The binder covers a patch of ribosomal protein bL9 from Thermotoga maritima where a helical stretch and the nearby loops present tyrosines, a phenylalanine and an asparagine among several basic side chains.

Target sequence: MKVILLRDVPKIGKKGEIKEVSDGYARNYLIPRGFAKEYTEGLERAIKHEKEIEKRKKEREREESEKILKELKKRTHVVKVKAGEGGKIFGAVTAATVAEEISKTTGLKLDKRWFKLDKPIKELGEYSLEVSLPGGVKDTIKIRVEREE

The starting design is a helical minibinder of 90 residues: SRARRMFRILTDSFRAFVEENPAPETEELLNILESFLDGFDAGRFPDFLRRFIEASERVVLNPDLLSEADDKRFGAVFDSLDRIKKEIQQ

The predicted pose of the binder on its target:
Amino acid sequence: MKVILLRDVPKIGKKGEIKEVSDGYARNYLIPRGFAKEYTEGLERAIKHEKEIEKRKKEREREESEKILKELKKRTHVVKVKAGEGGKIFGAVTAATVAEEISKTTGLKLDKRWFKLDKPIKELGEYSLEVSLPGGVKDTIKIRVEREE
Amino acid sequence: SRARRMFRILTDSFRAFVEENPAPETEELLNILESFLDGFDAGRFPDFLRRFIEASERVVLNPDLLSEADDKRFGAVFDSLDRIKKEIQQ
């Protein structure tokens, strides 16, 4: 009988492995004790189906992130702030500020955790930000912090 | 009875197994088999089987007790017990 192990069993195998064992051992010990489960063609198909679903989910996530990145890289994003003399801004521009302003102007649903700033931006100018989107999609985008007035 | 003869054959085979693999764990299992054989009562086979299965955990979960080959031989004991169970249920 083929079984899938539900825990490590010395000399038989590790949790999750598929092993051939005697029918009596499986039916009278391993299965009733919760150490293993019968590995049928139906169970094999279900496991393969679940893995395919997870793979498709990851592919969709990556594709969505790539679409978002493509939109983000089309332009330099303008963030308008109030600033004083010499180009110093009142307050600071954070990753949350950037995510919020880009979401507002593009209509994209953006998570502030995707944006990386080493230090808050305190002056007008152009900056490159690192972005890390779901699915391992990483790149840089350009922003320009401008005087609102 | 046929069930008793089958059980004695199993017990004799397991005694030889224990001689090749002497340990408190395997000796306890042999004692359980020999005790049931001595007072063989088919009606008490379920209680015997429960005791044997519970005591077997010390063998099954001990990575250093048996070689891979002897671990397979130990697993085959349950095939013999299953055949005896079916004989008793007739």

Every structure and every effect on binding described here is computed, not measured. Each variant is made from and compared with the parent, meaning the best design so far. The starting design cannot be placed reliably on the target, so what its residues touch is unknown.

D71F/D79N removes two negative charges from the binder's helix 4, putting in an aromatic ring and an amide. The pair is predicted to be harmful and is dropped. Its docking is too uncertain to show why, or which mutation is responsible.

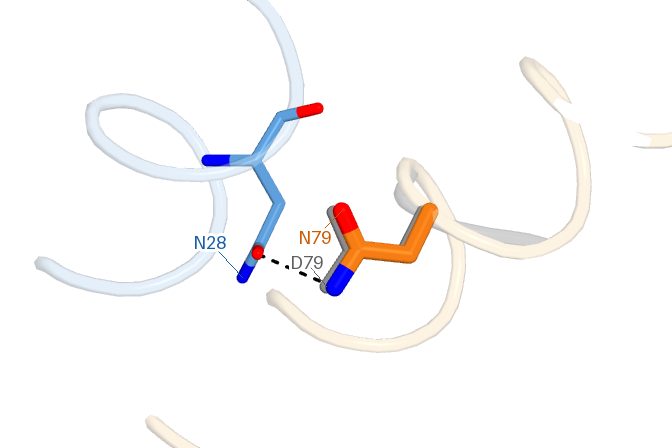
Close-up of D79N with target Asn28, the parent laid onto the variant's pose, showing the old side chain in gray, the new one in orange and the target in blue. These views use one predicted model apiece and draw its polar contacts as dashes; the discussion ignores those that don't recur across predictions.

F78W enlarges an aromatic side chain in helix 4. It is predicted to be harmless but brings no gain, so Phe78 stays. The larger ring leaves the binder's placement unsettled.

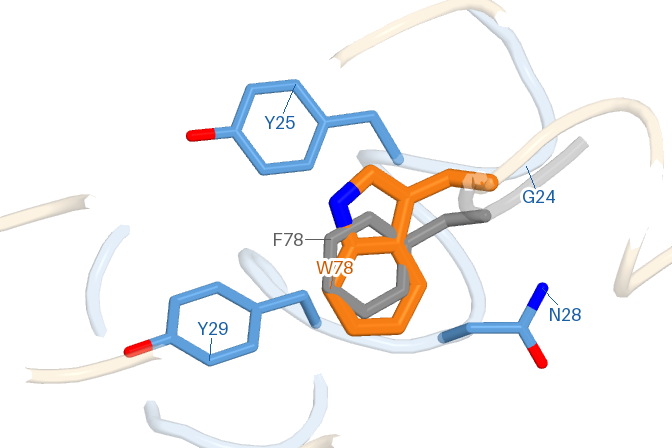
F78W, with target Gly24, Tyr25, Asn28 and Tyr29.

E57Y/G75L trades a helix 3 glutamate for tyrosine and a helix 4 glycine for leucine. Together they are predicted to be harmful, and neither is kept. Lost charge or added bulk could be at fault, but there is no dependable complex to tell them apart.

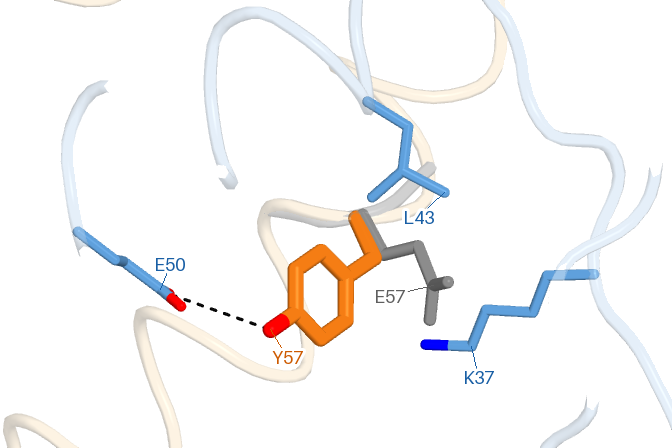
E57Y, with target Lys37, Leu43 and Glu50, the parent laid onto the variant's pose.

K85T replaces a long, positively charged side chain in helix 4 with a short, branched one. The change is predicted to be harmful, so Lys85 remains. Threonine has less reach and suits helices less well, though with the pose in doubt either explanation is a guess.

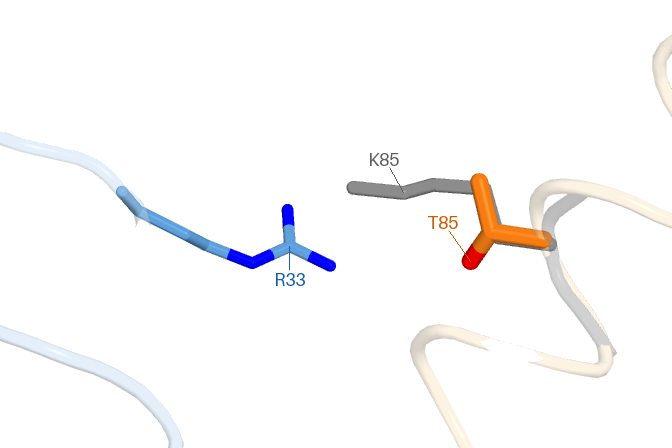
K85T, with target Arg33, the parent superimposed on the variant's pose.

E68D shortens an acidic side chain early in helix 4 by one methylene group. Its predicted effect is neutral, and the parent stands. The charge is conserved, and the binder still has no well-defined position.

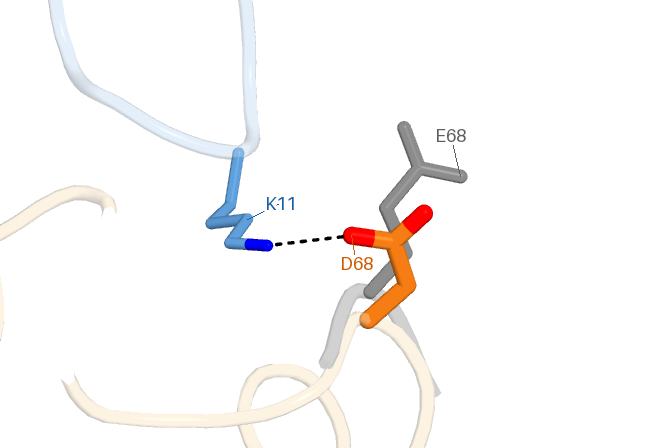
E68D, shown with target Lys11.

D82H exchanges a helix 4 carboxylate for a mostly uncharged imidazole ring. This mutation is predicted to be harmful and is set aside. An acid may suit such a basic surface better, but no trustworthy contacts are available to support that.

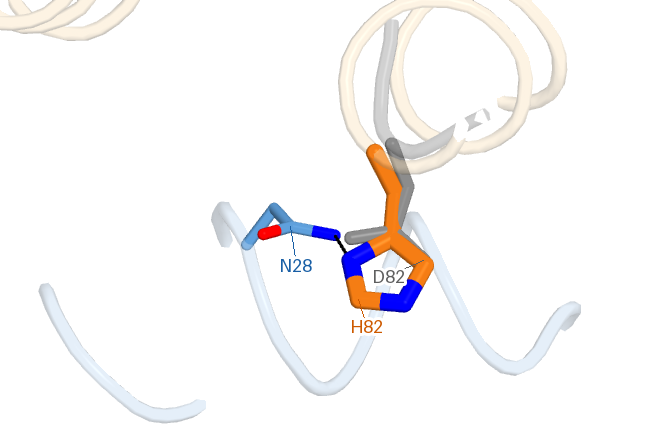
D82H, shown with target Asn28.

D71E keeps the negative charge at binder position 71 and extends its reach. Modest as it is, the mutation is predicted to be harmful, and Asp71 stays. The uncertain geometry offers no explanation.

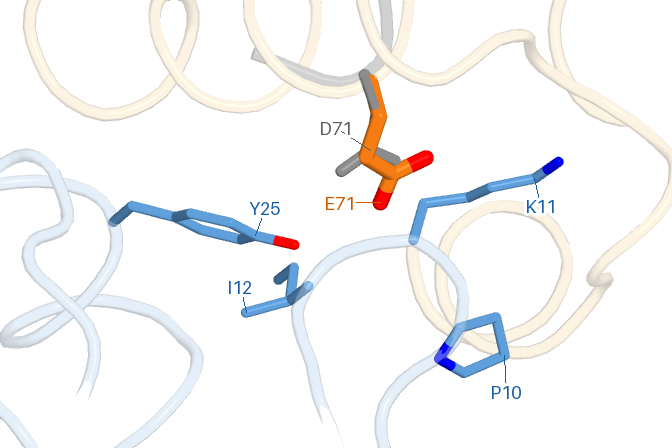
D71E, with target Pro10, Lys11, Ile12 and Tyr25.

V60W/D71F puts large aromatic groups in place of a helix 3 valine and the same helix 4 aspartate. The combination is predicted to be harmless, with no advantage that would carry it forward. Added hydrophobic surface at these two positions does not settle the docking.

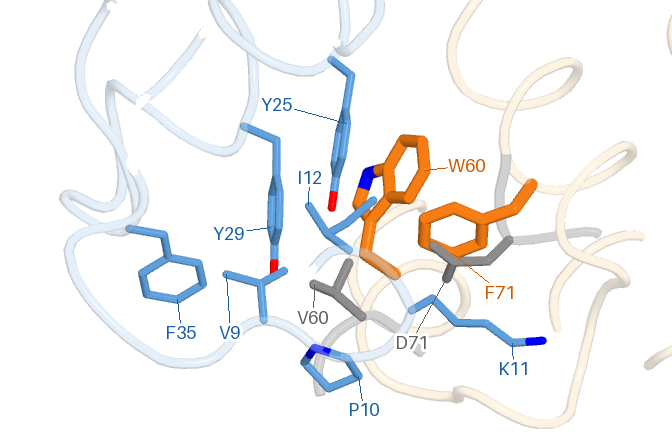
V60W/D71F, with target residues including Lys11, Ile12, Tyr25, Tyr29 and Phe35.

L61F/P63E makes a helix 3 leucine aromatic and turns the proline of the following loop into glutamate. The variant is predicted to be harmful and is discarded. Losing proline could loosen the loop, but the pose is unreliable and the two mutations cannot be separated.

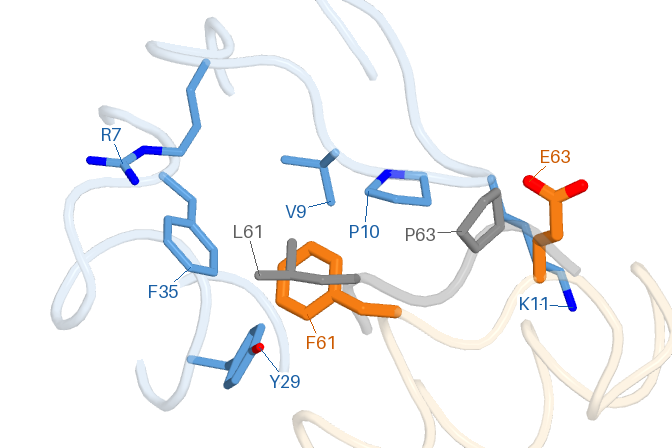
L61F/P63E, with target residues including Arg7, Pro10, Lys11 and Phe35.

E68D/D71H combines the shorter acid at binder position 68 with a histidine in place of Asp71. It is predicted to make no real difference, so the parent is unchanged. Removing the charge at 71 is not enough in this setting to define a pose.

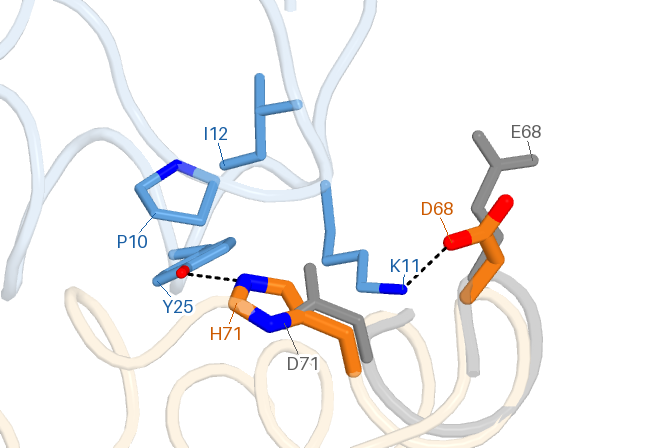
E68D/D71H, with target Pro10, Lys11, Ile12 and Tyr25.

G75F/F78W adds aromatic bulk on successive turns of helix 4, at a glycine and a phenylalanine. The pair is predicted to be harmless and no more, and it is not adopted. How the binder sits remains unclear.

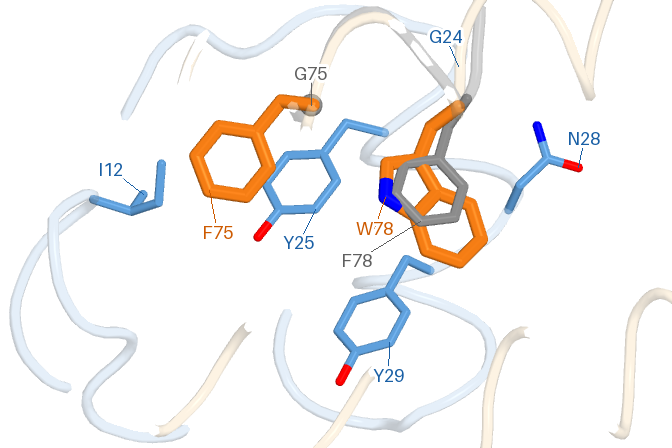
G75F/F78W, with target Ile12, Gly24, Tyr25, Asn28 and Tyr29.

L61E/E68D places an acid at the binder's Leu61 and again shortens Glu68. The result is predicted to be harmful, and both are dropped. Since E68D alone is neutral, losing the hydrophobic leucine is the likelier cause, although no reliable complex shows what it would touch.

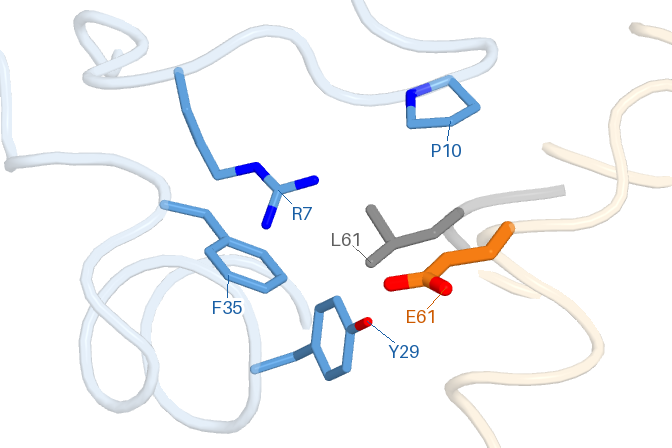
L61E, with target Arg7, Pro10, Tyr29 and Phe35.

D71H/G75V pairs histidine at 71 with valine one turn along helix 4, replacing an aspartate and a glycine whose partners are unknown. This variant is predicted to be helpful and becomes the parent. The binder now takes a credible pose, with His71 against target Lys11 and Val75 against target Tyr25. Histidine gives no gain alongside E68D, which points to the valine or to the combination. A compact side chain plausibly offers the tyrosine ring a surface that glycine lacks, but G75V is not tested alone.

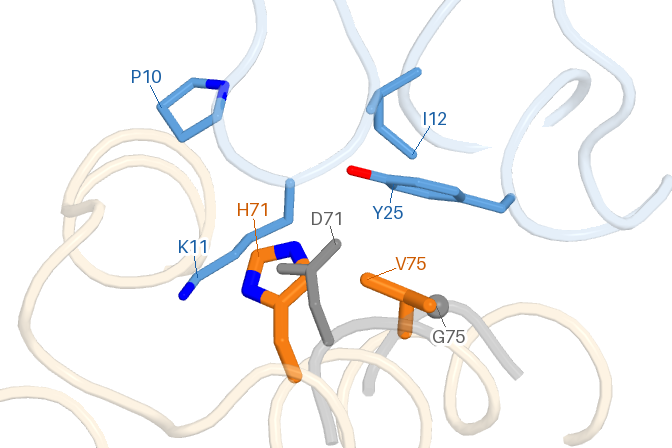
D71H/G75V, with target Pro10, Lys11, Ile12 and Tyr25.

E57D shortens the helix 3 glutamate that forms a salt bridge with target Arg33. The mutation is predicted to be very helpful and is carried forward. Asp57 keeps the salt bridge and adds a hydrogen bond to target Tyr29. The shorter side chain probably holds its carboxylate where it can serve both partners, with less flexibility to lose on binding. Because the charge is the same, the gain appears to come from geometry.

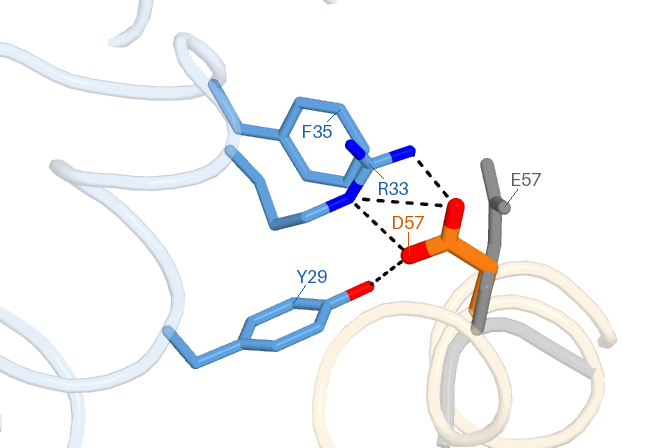
E57D, with target Tyr29, Arg33 and Phe35.

V75M/D82H alters two contacts on helix 4. In the parent, Val75 rests on target Tyr25, while Asp82 lies against target Gly24 and Asn28, hydrogen bonds to that asparagine and forms a salt bridge with target Arg27. The pair is predicted to be very harmful, and the parent is retained. Met75 reaches target Ile12 as well as Tyr25. His82 touches the same residues as the aspartate and keeps the hydrogen bond, but the salt bridge is gone. That loss is a likely cause, consistent with the earlier setback from D82H alone, though methionine may add a cost of its own.

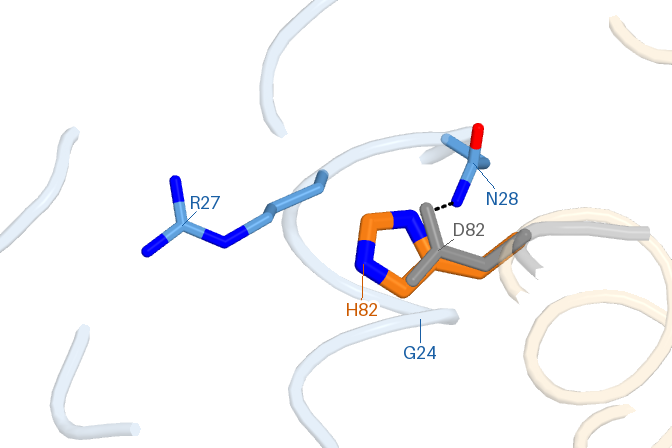
D82H, with target Gly24, Arg27 and Asn28.

H71F swaps the histidine lying against target Lys11 for a nonpolar ring. The exchange is predicted to be harmless without being an improvement, so His71 stays. Phe71 touches both Lys11 and Ile12 of the target, while further along the helix the binder's Phe78 loses contact with target Asn28. The gain and the loss may cancel.

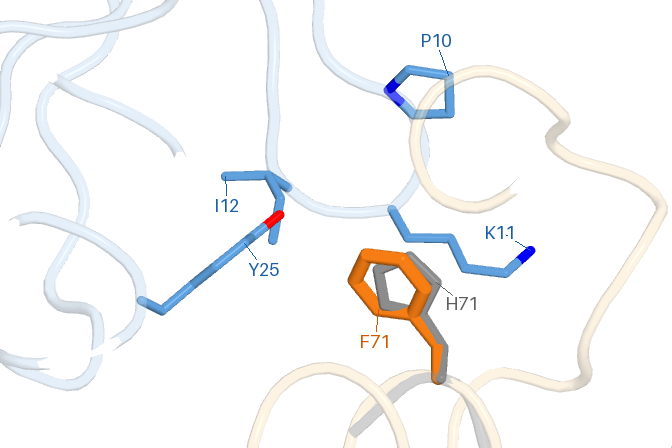
H71F, with target Pro10, Lys11, Ile12 and Tyr25.

I53S/V75T introduces two hydroxyl groups. The binder's Ile53, in helix 3, sits against target Asn28, Tyr29 and Arg33, and Val75 meets target Tyr25. The variant is predicted to be slightly helpful and takes over as parent. Ser53 gives up the isoleucine's packing for a hydrogen bond to the backbone of target Asn28, and Thr75, similar in shape to valine, stays on Tyr25. Elsewhere, binder Leu49 now meets target Asn28 and binder Asp57 meets target Phe35. A smaller residue at 53 may let helix 3 settle closer, but the small gain cannot be assigned to either mutation.

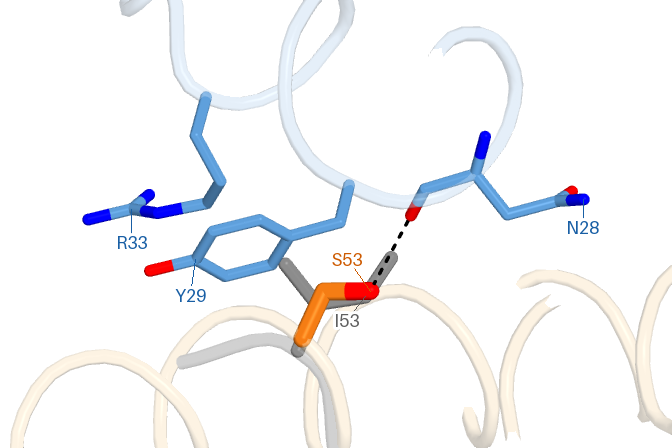
I53S, with target Asn28, Tyr29 and Arg33.

S53A/P63E removes the serine hydroxyl, at the position bonded to the backbone of target Asn28, and replaces the loop proline, which touches target Pro10 and makes a backbone hydrogen bond with target Lys11. These mutations are predicted to be harmless, but they add nothing and are not kept. Ala53 leans on target Arg33, Glu63 still touches Pro10, and both hydrogen bonds disappear. Neither bond seems essential, unless the two mutations offset each other, and small size may matter more at 53 than the hydroxyl does.

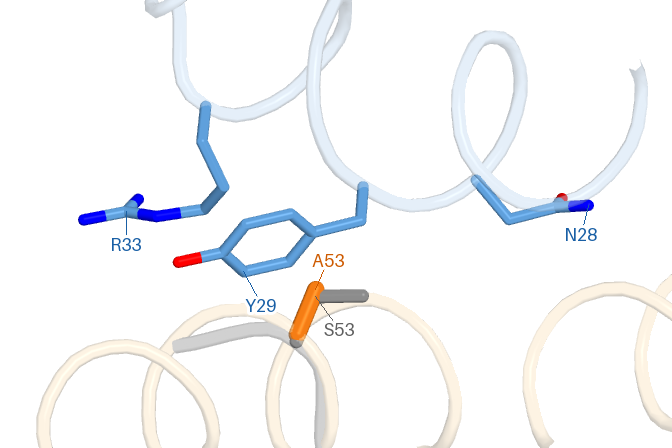
S53A, with target Asn28, Tyr29 and Arg33.

The best design overall is the I53S/V75T variant, which differs from the start by I53S/E57D/D71H/G75T. It has a confidently modelled interface and is predicted to bind far better than the starting design.

Its sequence is: SRARRMFRILTDSFRAFVEENPAPETEELLNILESFLDGFDAGRFPDFLRRFSEASDRVVLNPDLLSEADHKRFTAVFDSLDRIKKEIQQ

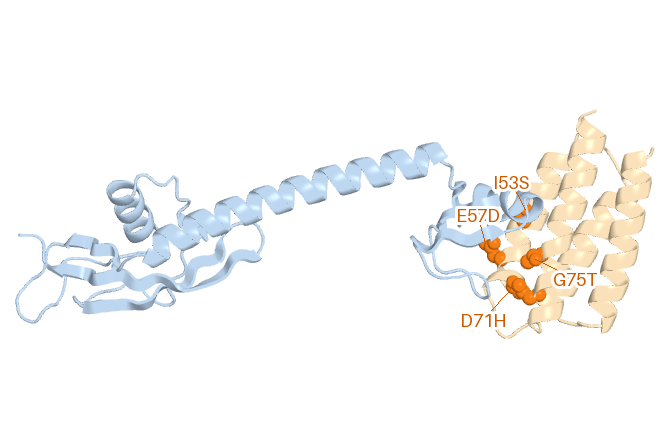
The whole final complex, with the target in pale blue, the binder in pale orange and the side chains that differ from the start as orange spheres.

The predictions favor a binder that lays two helices across target Tyr25, Asn28 and Tyr29 and brings short acids to the polar groups around them. On helix 3, the clearest preference is aspartate over glutamate at 57, where it engages target Tyr29, Arg33 and Phe35. A small residue, serine or alanine, is accommodated at 53. Binder Val60 covers target Tyr29, and Leu61 lies against target Arg7 and Phe35. Both variants that replace this leucine fare worse, although each carries a second mutation.

On helix 4, the predictions favor a ring, histidine or phenylalanine, at 71 beside target Lys11, and a compact branched residue, valine or threonine, at 75 on target Tyr25. Binder Phe78 spans target Tyr25, Asn28 and Tyr29, and tryptophan there brings no gain in the starting design. The polar residues that follow are worth keeping: Asp79 hydrogen bonds to target Ser22 and the backbone of Gly24, while Asp82 and Lys85 both hydrogen bond to target Asn28.

The mutations most clearly disfavored are glutamate at 71, histidine at 82 and threonine at 85, each predicted to be harmful on its own in the starting design. No variant with leucine, phenylalanine or methionine at 75 improves on its parent, though none isolates that change. Overall, the predictions favor closely fitting side chains and well-placed carboxylates over added bulk.